Tuning a minibinder against a transthyretin-like domain

The starting design is an 82-residue helical minibinder that rests its third and fourth helices, and the loop between them, against a transthyretin/hydroxyisourate hydrolase domain-containing protein from Streptosporangiaceae.

Target sequence: MGIAIQALDGVYGRPAAGVRTRVERMKADRWGDGLQGETDRNGGVLTWRAVEFDAGLYRIVLETDSYFAGLGHYAAYPEVTVVFRIQRPSDTYSLQITLSPYSHSASFSSVE

Starting binder: SMILKFMKDIEKLFKELKAKGKDPKVIKEILKKADEYGKGTKKLKQLAKIVKNVIKEIKEEPDIDIEEALKELINLFQQFAN

Co-folded model of the target and the binder:
Amino acid sequence: MGIAIQALDGVYGRPAAGVRTRVERMKADRWGDGLQGETDRNGGVLTWRAVEFDAGLYRIVLETDSYFAGLGHYAAYPEVTVVFRIQRPSDTYSLQITLSPYSHSASFSSVE
Amino acid sequence: SMILKFMKDIEKLFKELKAKGKDPKVIKEILKKADEYGKGTKKLKQLAKIVKNVIKEIKEEPDIDIEEALKELINLFQQFAN
Repeated sequence: MGIAIQALDGVYGRPAAGVRTRVERMKADRWGDGLQGETDRNGGVLTWRAVEFDAGLYRIVLETDSYFAGLGHYAAYPEVTVVFRIQRPSDTYSLQITLSPYSHSASFSSVE
Repeated sequence: SMILKFMKDIEKLFKELKAKGKDPKVIKEILKKADEYGKGTKKLKQLAKIVKNVIKEIKEEPDIDIEEALKELINLFQQFAN
């Protein structure tokens, strides 16, 4: 169960710590109130690994502008959003995302 | 509220856990508190499960920062209380 996010800093090749982030579920054609967090020293949000998420359509938003501004960089993306589906609440979900001021990449996987 | 009471109990115990270096007695007390609160409302049951899962992660991963984990838990409790 749960979502294991890992945010990586593509400029310095290390975990992206201190990135404000949120996970929201689609409800009635709108993104509902979700869970808010901040990436830790390993680039993850520990409590999200401990939550069981219902089946549905989700987004994770990373507030990259404030992160890169704090490092003295201007970012082309004020935020980065990854939209994904959860089909089985009991599965373990992983999102690995590499963040740079002018690019990003993401991969999403699930394990039963 | 019971969510805020649970949060205060967890905050105290996690600070003790940090101070005593993952002391098994403190872990047992945290799990006991989670079981006690987890007999309440649906939200309390969810929070209790989350606390227990966080303790499992702390036991399994030696480099987890207990202070960071507590900060995340407090934020989550406050979101559930709103």

The binder's helix 3 lies along the target's M1, L46, R49, A50 and V51, and the connecting loop forms salt bridges with the target's R41 and R49. Helix 4 runs past the target's D40, R41 and V45 to T47, ending at the strand carrying L35 and Q36.

All structures and binding outcomes here are computed, and none has been measured in a lab. Each variant mutates one binder residue in the best design so far and is compared with that design.

What does E16K do in helix 1? Result: predicted binding is about the same. Neither side chain keeps a lasting contact with the target, which probably explains why the charge reversal goes unnoticed. E16 stays.

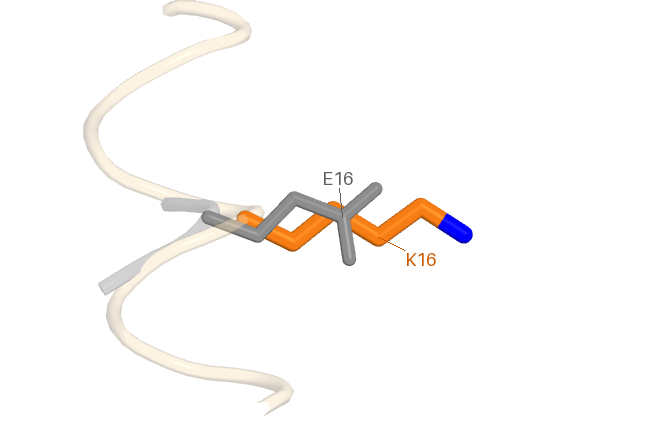
E16K, with no target residue near enough to draw; close-ups show the old side chain in gray, the new in orange and target residues in blue. Each close-up shows one of several predicted models, with close polar atoms joined by dashes; the discussion ignores those that don't recur across predictions.

How does Q79D fare, near the end of helix 4? Result: the variant ranks worse. Like glutamine, aspartate touches the target's Q36 and hydrogen-bonds to its backbone, but the binder's N75 loses its own bond to that backbone. The shorter, charged side chain may shift how the helix meets the strand.

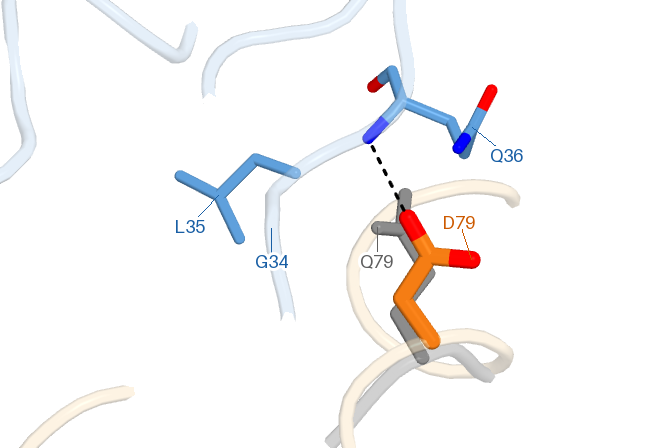
Q79D with the target's G34, L35 and Q36.

What about Q79L at the same position? Result: predicted affinity falls sharply. The binder can no longer be placed on the target with confidence. Leucine's side chain cannot hydrogen-bond, so the two mutations together suggest that this spot suits a neutral, polar residue. Q79 stays.

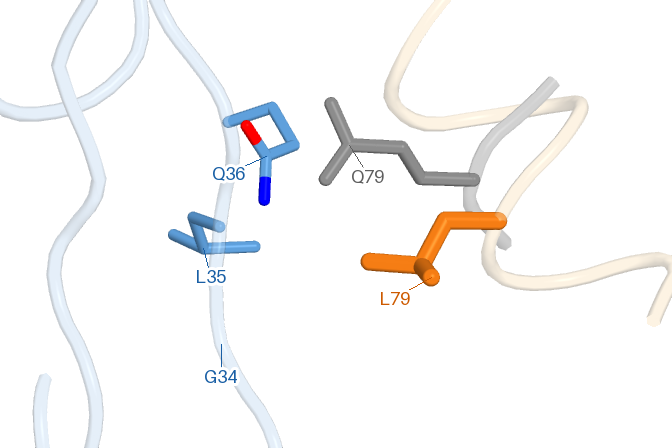
Q79L alongside target residues G34, L35 and Q36.

What happens with A69L, earlier in helix 4? Result: predicted binding is stronger. Alanine only grazes the target's L46, while leucine reaches it and makes a hydrophobic contact, a plausible source of the gain. Nearby, the binder's E57 and I64 leave L46, E57 settles against the target's R49, and I50 loses touch with the target's A50. A69L is carried forward.

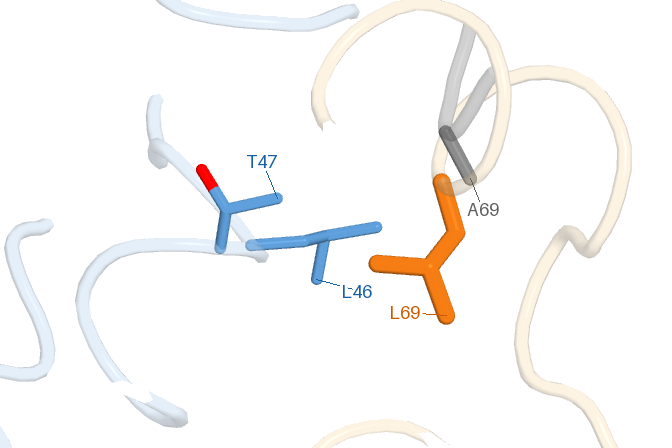
A69L with the target's L46 and T47.

How does the loop respond to D65F? Result: the variant is predicted to bind more weakly. Aspartate forms a salt bridge with the target's R41, whereas phenylalanine merely leans against it. The binder's E68 gains a hydrogen bond to the R41 backbone, but that apparently cannot replace the charge pair.

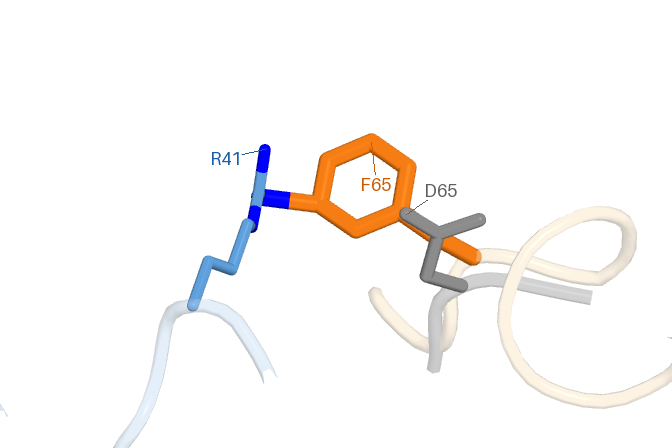
D65F beside the target's R41.

What is the effect of L76A in helix 4? Result: the variant ranks far worse, and its position on the target becomes uncertain. L76 rests against the target's L35, and alanine is probably too short to preserve that hydrophobic contact.

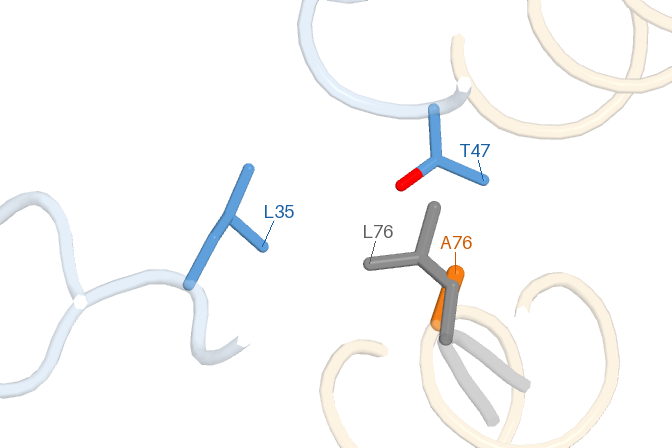
L76A with target residues L35 and T47.

What does K49N change in helix 3? Result: predicted affinity holds roughly level. In the best design so far, the binder's K49 forms a salt bridge with the target's E52, while asparagine has no lasting contact. That bridge seems to contribute little. K49 stays.

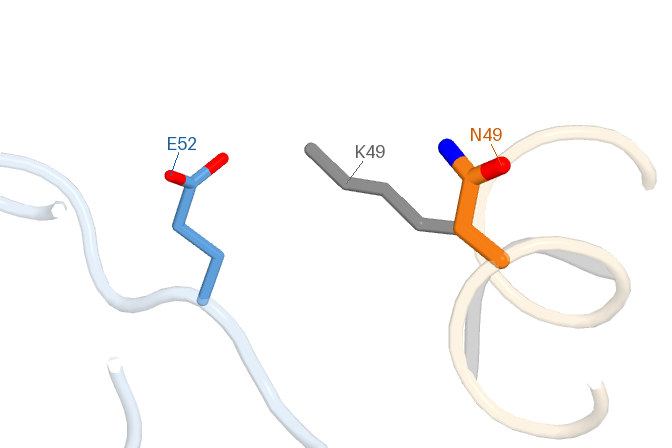
K49N near the target's E52.

And I50K, one residue along? Result: predicted binding is much weaker, with no reliable arrangement of the complex. The binder's I50 sits against the target's V51, and a charged lysine is likely a poor match for that nonpolar surface.

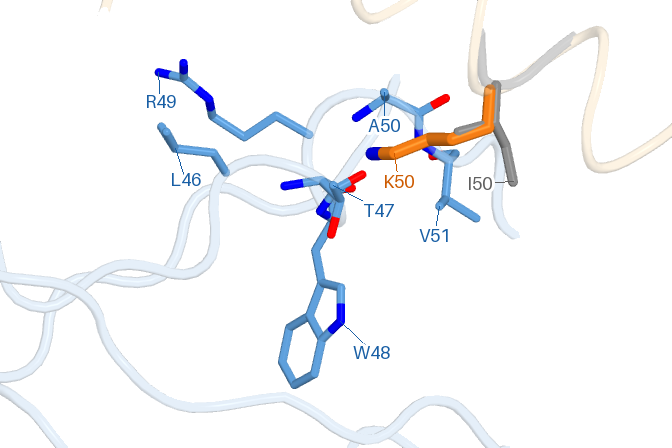
I50K laid onto the earlier design's pose, with the target's L46, T47, W48, R49, A50 and V51.

What comes of D63G in the loop? Result: the variant is predicted to bind more tightly. Neither residue has a persistent contact with the target, so the contacts do not explain the gain. Glycine allows backbone angles that other residues disfavor and might ease the turn, but that is a guess. D63G joins A69L in the best design so far.

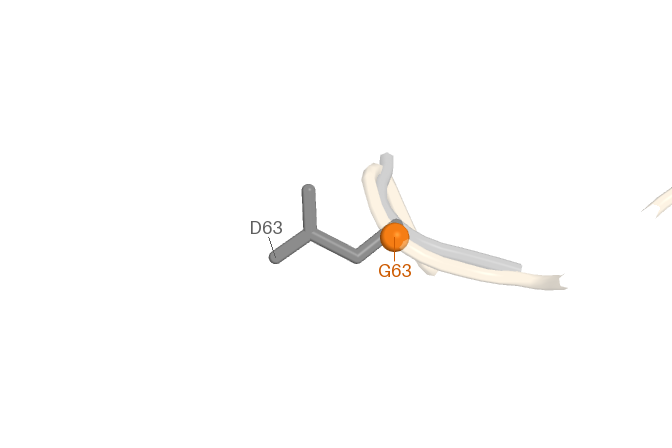
D63G, with no target residue close enough to draw.

How does E57L do in helix 3? Result: predicted affinity rises. Glutamate lies against the target's R49 and forms a salt bridge with it. Leucine gives up the bridge but touches both R49 and A50, and the binder's E68 gains contact with the target's L46. A nonpolar residue plausibly suits the arginine's hydrocarbon stem and the neighboring alanine, while the binder's E61 still pairs with the charge. E57L is kept.

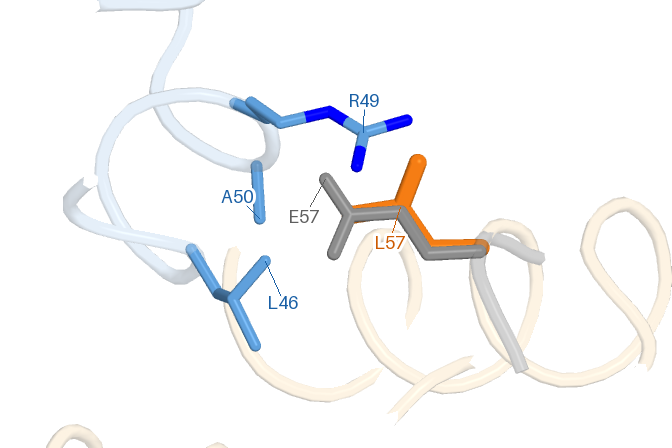
E57L with the target's L46, R49 and A50.

What about E68P, early in helix 4? Result: the variant ranks about the same. Glutamate touches the target's D40 and L46, but also brings its negative charge close to that of D40. Proline holds no regular contact with the target, so lost packing and relieved repulsion may cancel. E68 stays.

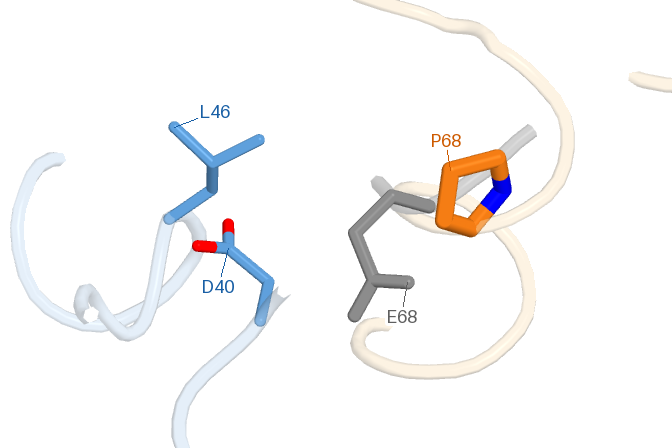
E68P with the target's D40 and L46.

Back in helix 3, what does L57W do? Result: predicted binding is far weaker. Tryptophan keeps the contacts with the target's R49 and A50 and adds L46, while the binder's E68 moves away from L46 and the charge of D40. The large ring may crowd the site and displace its neighbors.

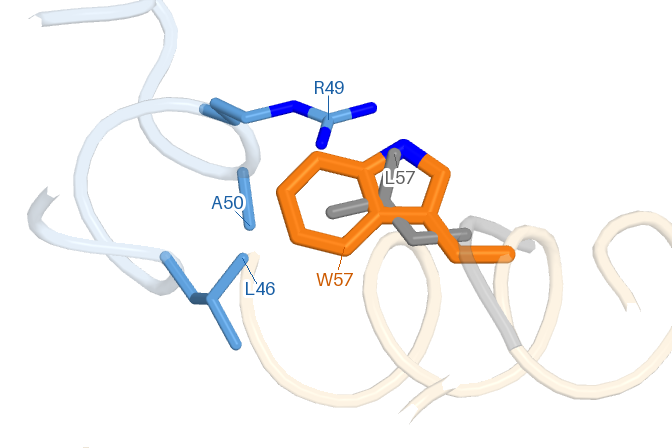
L57W among target residues L46, R49 and A50.

How does L69I compare? Result: predicted affinity is essentially unchanged. Isoleucine meets the target's L46 as leucine does, although the binder's E68 loses its packing against D40 and L46. Either shape seems acceptable here.

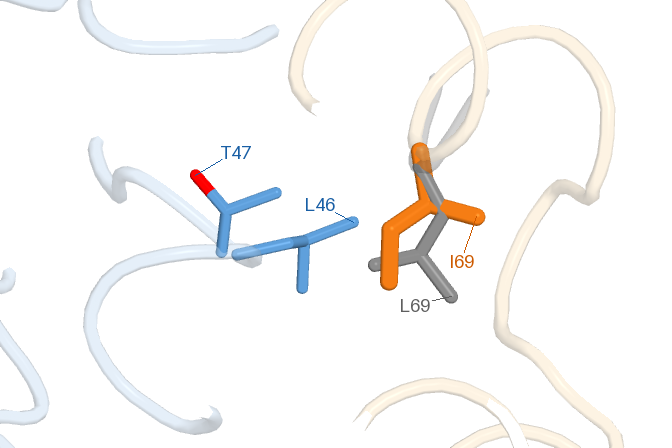
L69I next to the target's L46 and T47.

What if L69A restores the original residue? Result: this variant also ranks about the same. Alanine hardly reaches the target's L46, the binder's L57 loses the target's A50, and E68 no longer nestles against D40 or L46. The earlier benefit of leucine therefore seems to depend on context, and may matter less with G63 and L57 present. L69 stays.

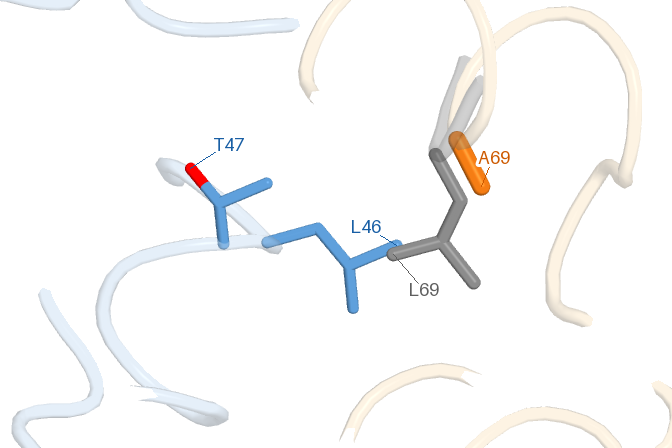
L69A with target residues L46 and T47.

What does N53Y do to helix 3? Result: predicted binding is weaker. Asparagine touches the target's M1 and A50 and hydrogen-bonds to the A50 backbone. Tyrosine lies against R49 and A50, without that bond or the M1 contact. The binder's I50 shifts from the target's V51 to T47 and A50, and L57 from R49 and A50 to L46, suggesting that the ring pushes the helix out of position.

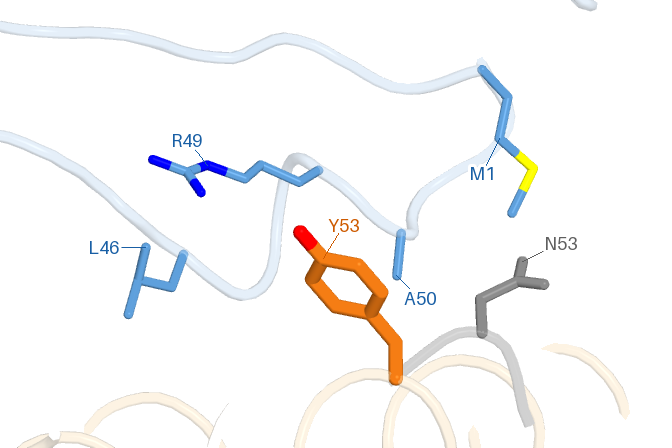
N53Y with the target's M1, L46, R49 and A50.

How does E61Y fare in the loop? Result: predicted affinity falls. Tyrosine touches the target's R49 and hydrogen-bonds to it, but glutamate's salt bridge is gone, as is the contact between the binder's E68 and the target's L46. With leucine at position 57, E61 is the arginine's remaining charged partner, which may explain the cost.

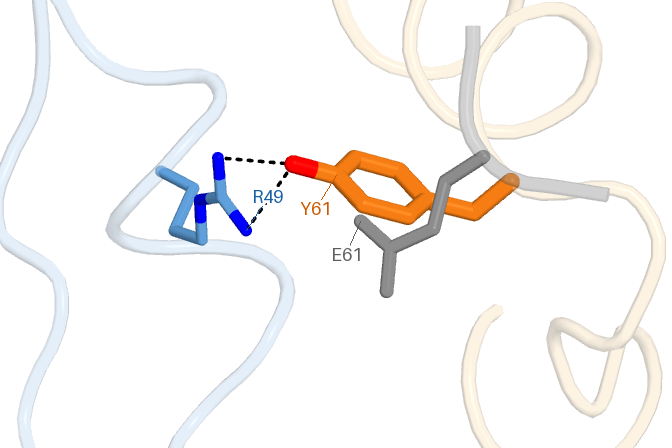
E61Y beside the target's R49.

What follows from L73K in helix 4? Result: the variant is predicted to bind much more weakly. Leucine sits against the target's T47, which lysine only brushes. The binder's E72 also draws away from the target's D40 and V45 and loses its hydrogen bond to the L46 backbone. A charge here seems to unsettle the middle of the interface.

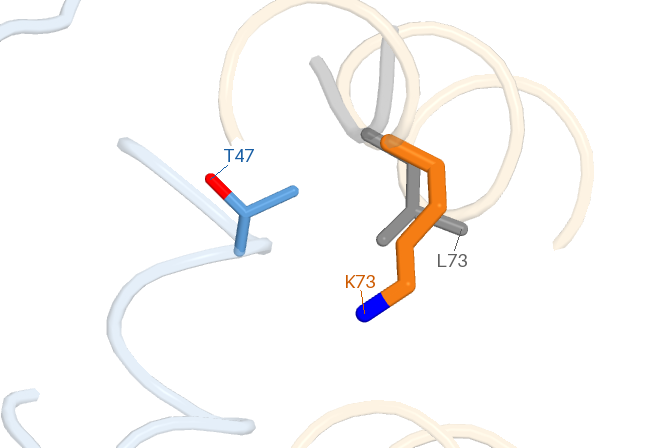
L73K with the target's T47.

What about L57Y in helix 3? Result: the variant ranks far worse. Tyrosine still touches the target's R49 and A50 and adds a hydrogen bond to the R49 backbone, while the binder's I50 gains contact with A50. As with tryptophan, though, the binder's E68 loses the target's L46. Both aromatic residues may simply be too bulky.

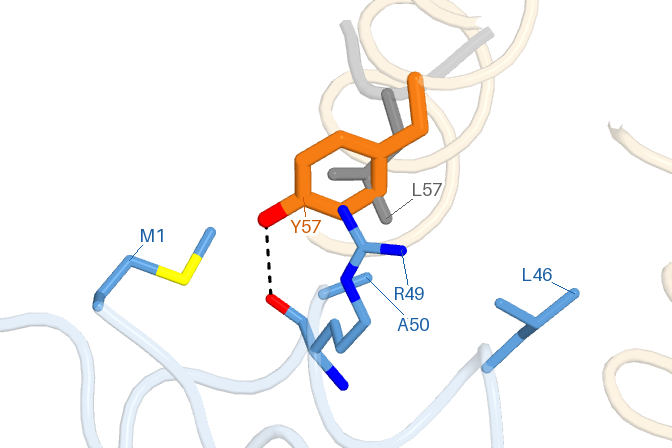
L57Y among the target's M1, L46, R49 and A50.

What does D9F do in helix 1? Result: predicted binding is about level. Neither aspartate nor phenylalanine engages the target consistently, so the added hydrophobic surface apparently has nothing to bind. D9 stays.

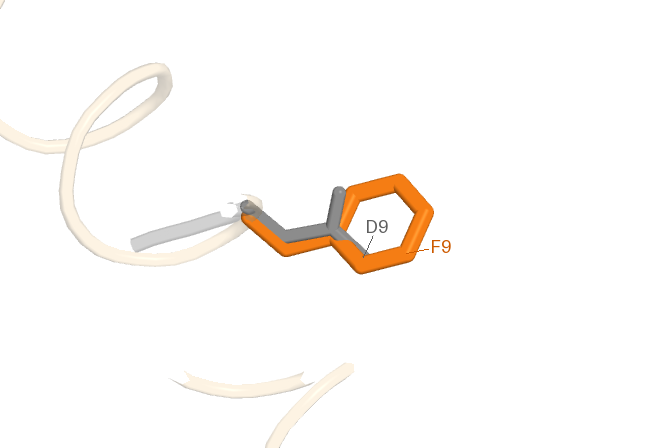
D9F, with no target residue near enough to show.

The best design overall carries E57L+D63G+A69L. It ranks far better than the start, and its interface is predicted with confidence.

Final binder: SMILKFMKDIEKLFKELKAKGKDPKVIKEILKKADEYGKGTKKLKQLAKIVKNVIKLIKEEPGIDIEELLKELINLFQQFAN

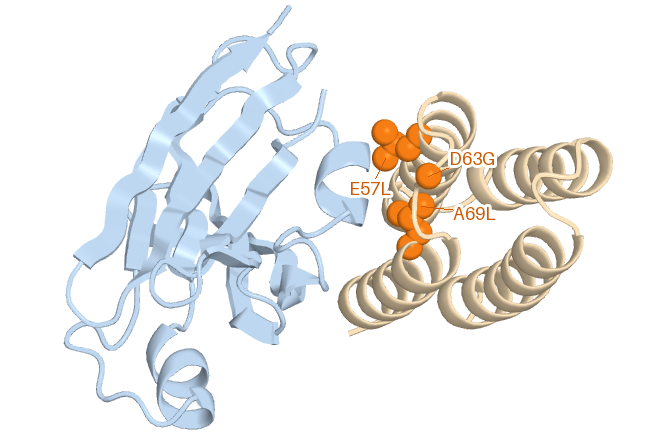
The final complex, with the target in pale blue, the binder in pale orange and side chains that differ from the start as orange spheres.

Against this target, the predictions favor medium-sized hydrophobic side chains on the binder: I50 against the target's V51, L57 against R49 and A50, and L73 against T47. L76 also matters, although its contact with L35 is not a steady feature of the final model. Position 69, facing the target's L46, accepts leucine, isoleucine or alanine in the final background.

Among polar binder residues, the predictions favor neutral N53 and Q79, bonded to the target's backbone at A50 and Q36, and acidic E61 and D65, paired with R49 and R41. Glycine is preferred to aspartate at 63. The binder's E72 hydrogen-bonds to the target's L46 and T47, but its importance is untested.

The models argue against aromatic rings at binder positions 53, 57, 61 and 65, lysine at 50 or 73, alanine at 76, and aspartate or leucine at 79. The mutations tried at 9, 16, 49 and 68 make little predicted difference.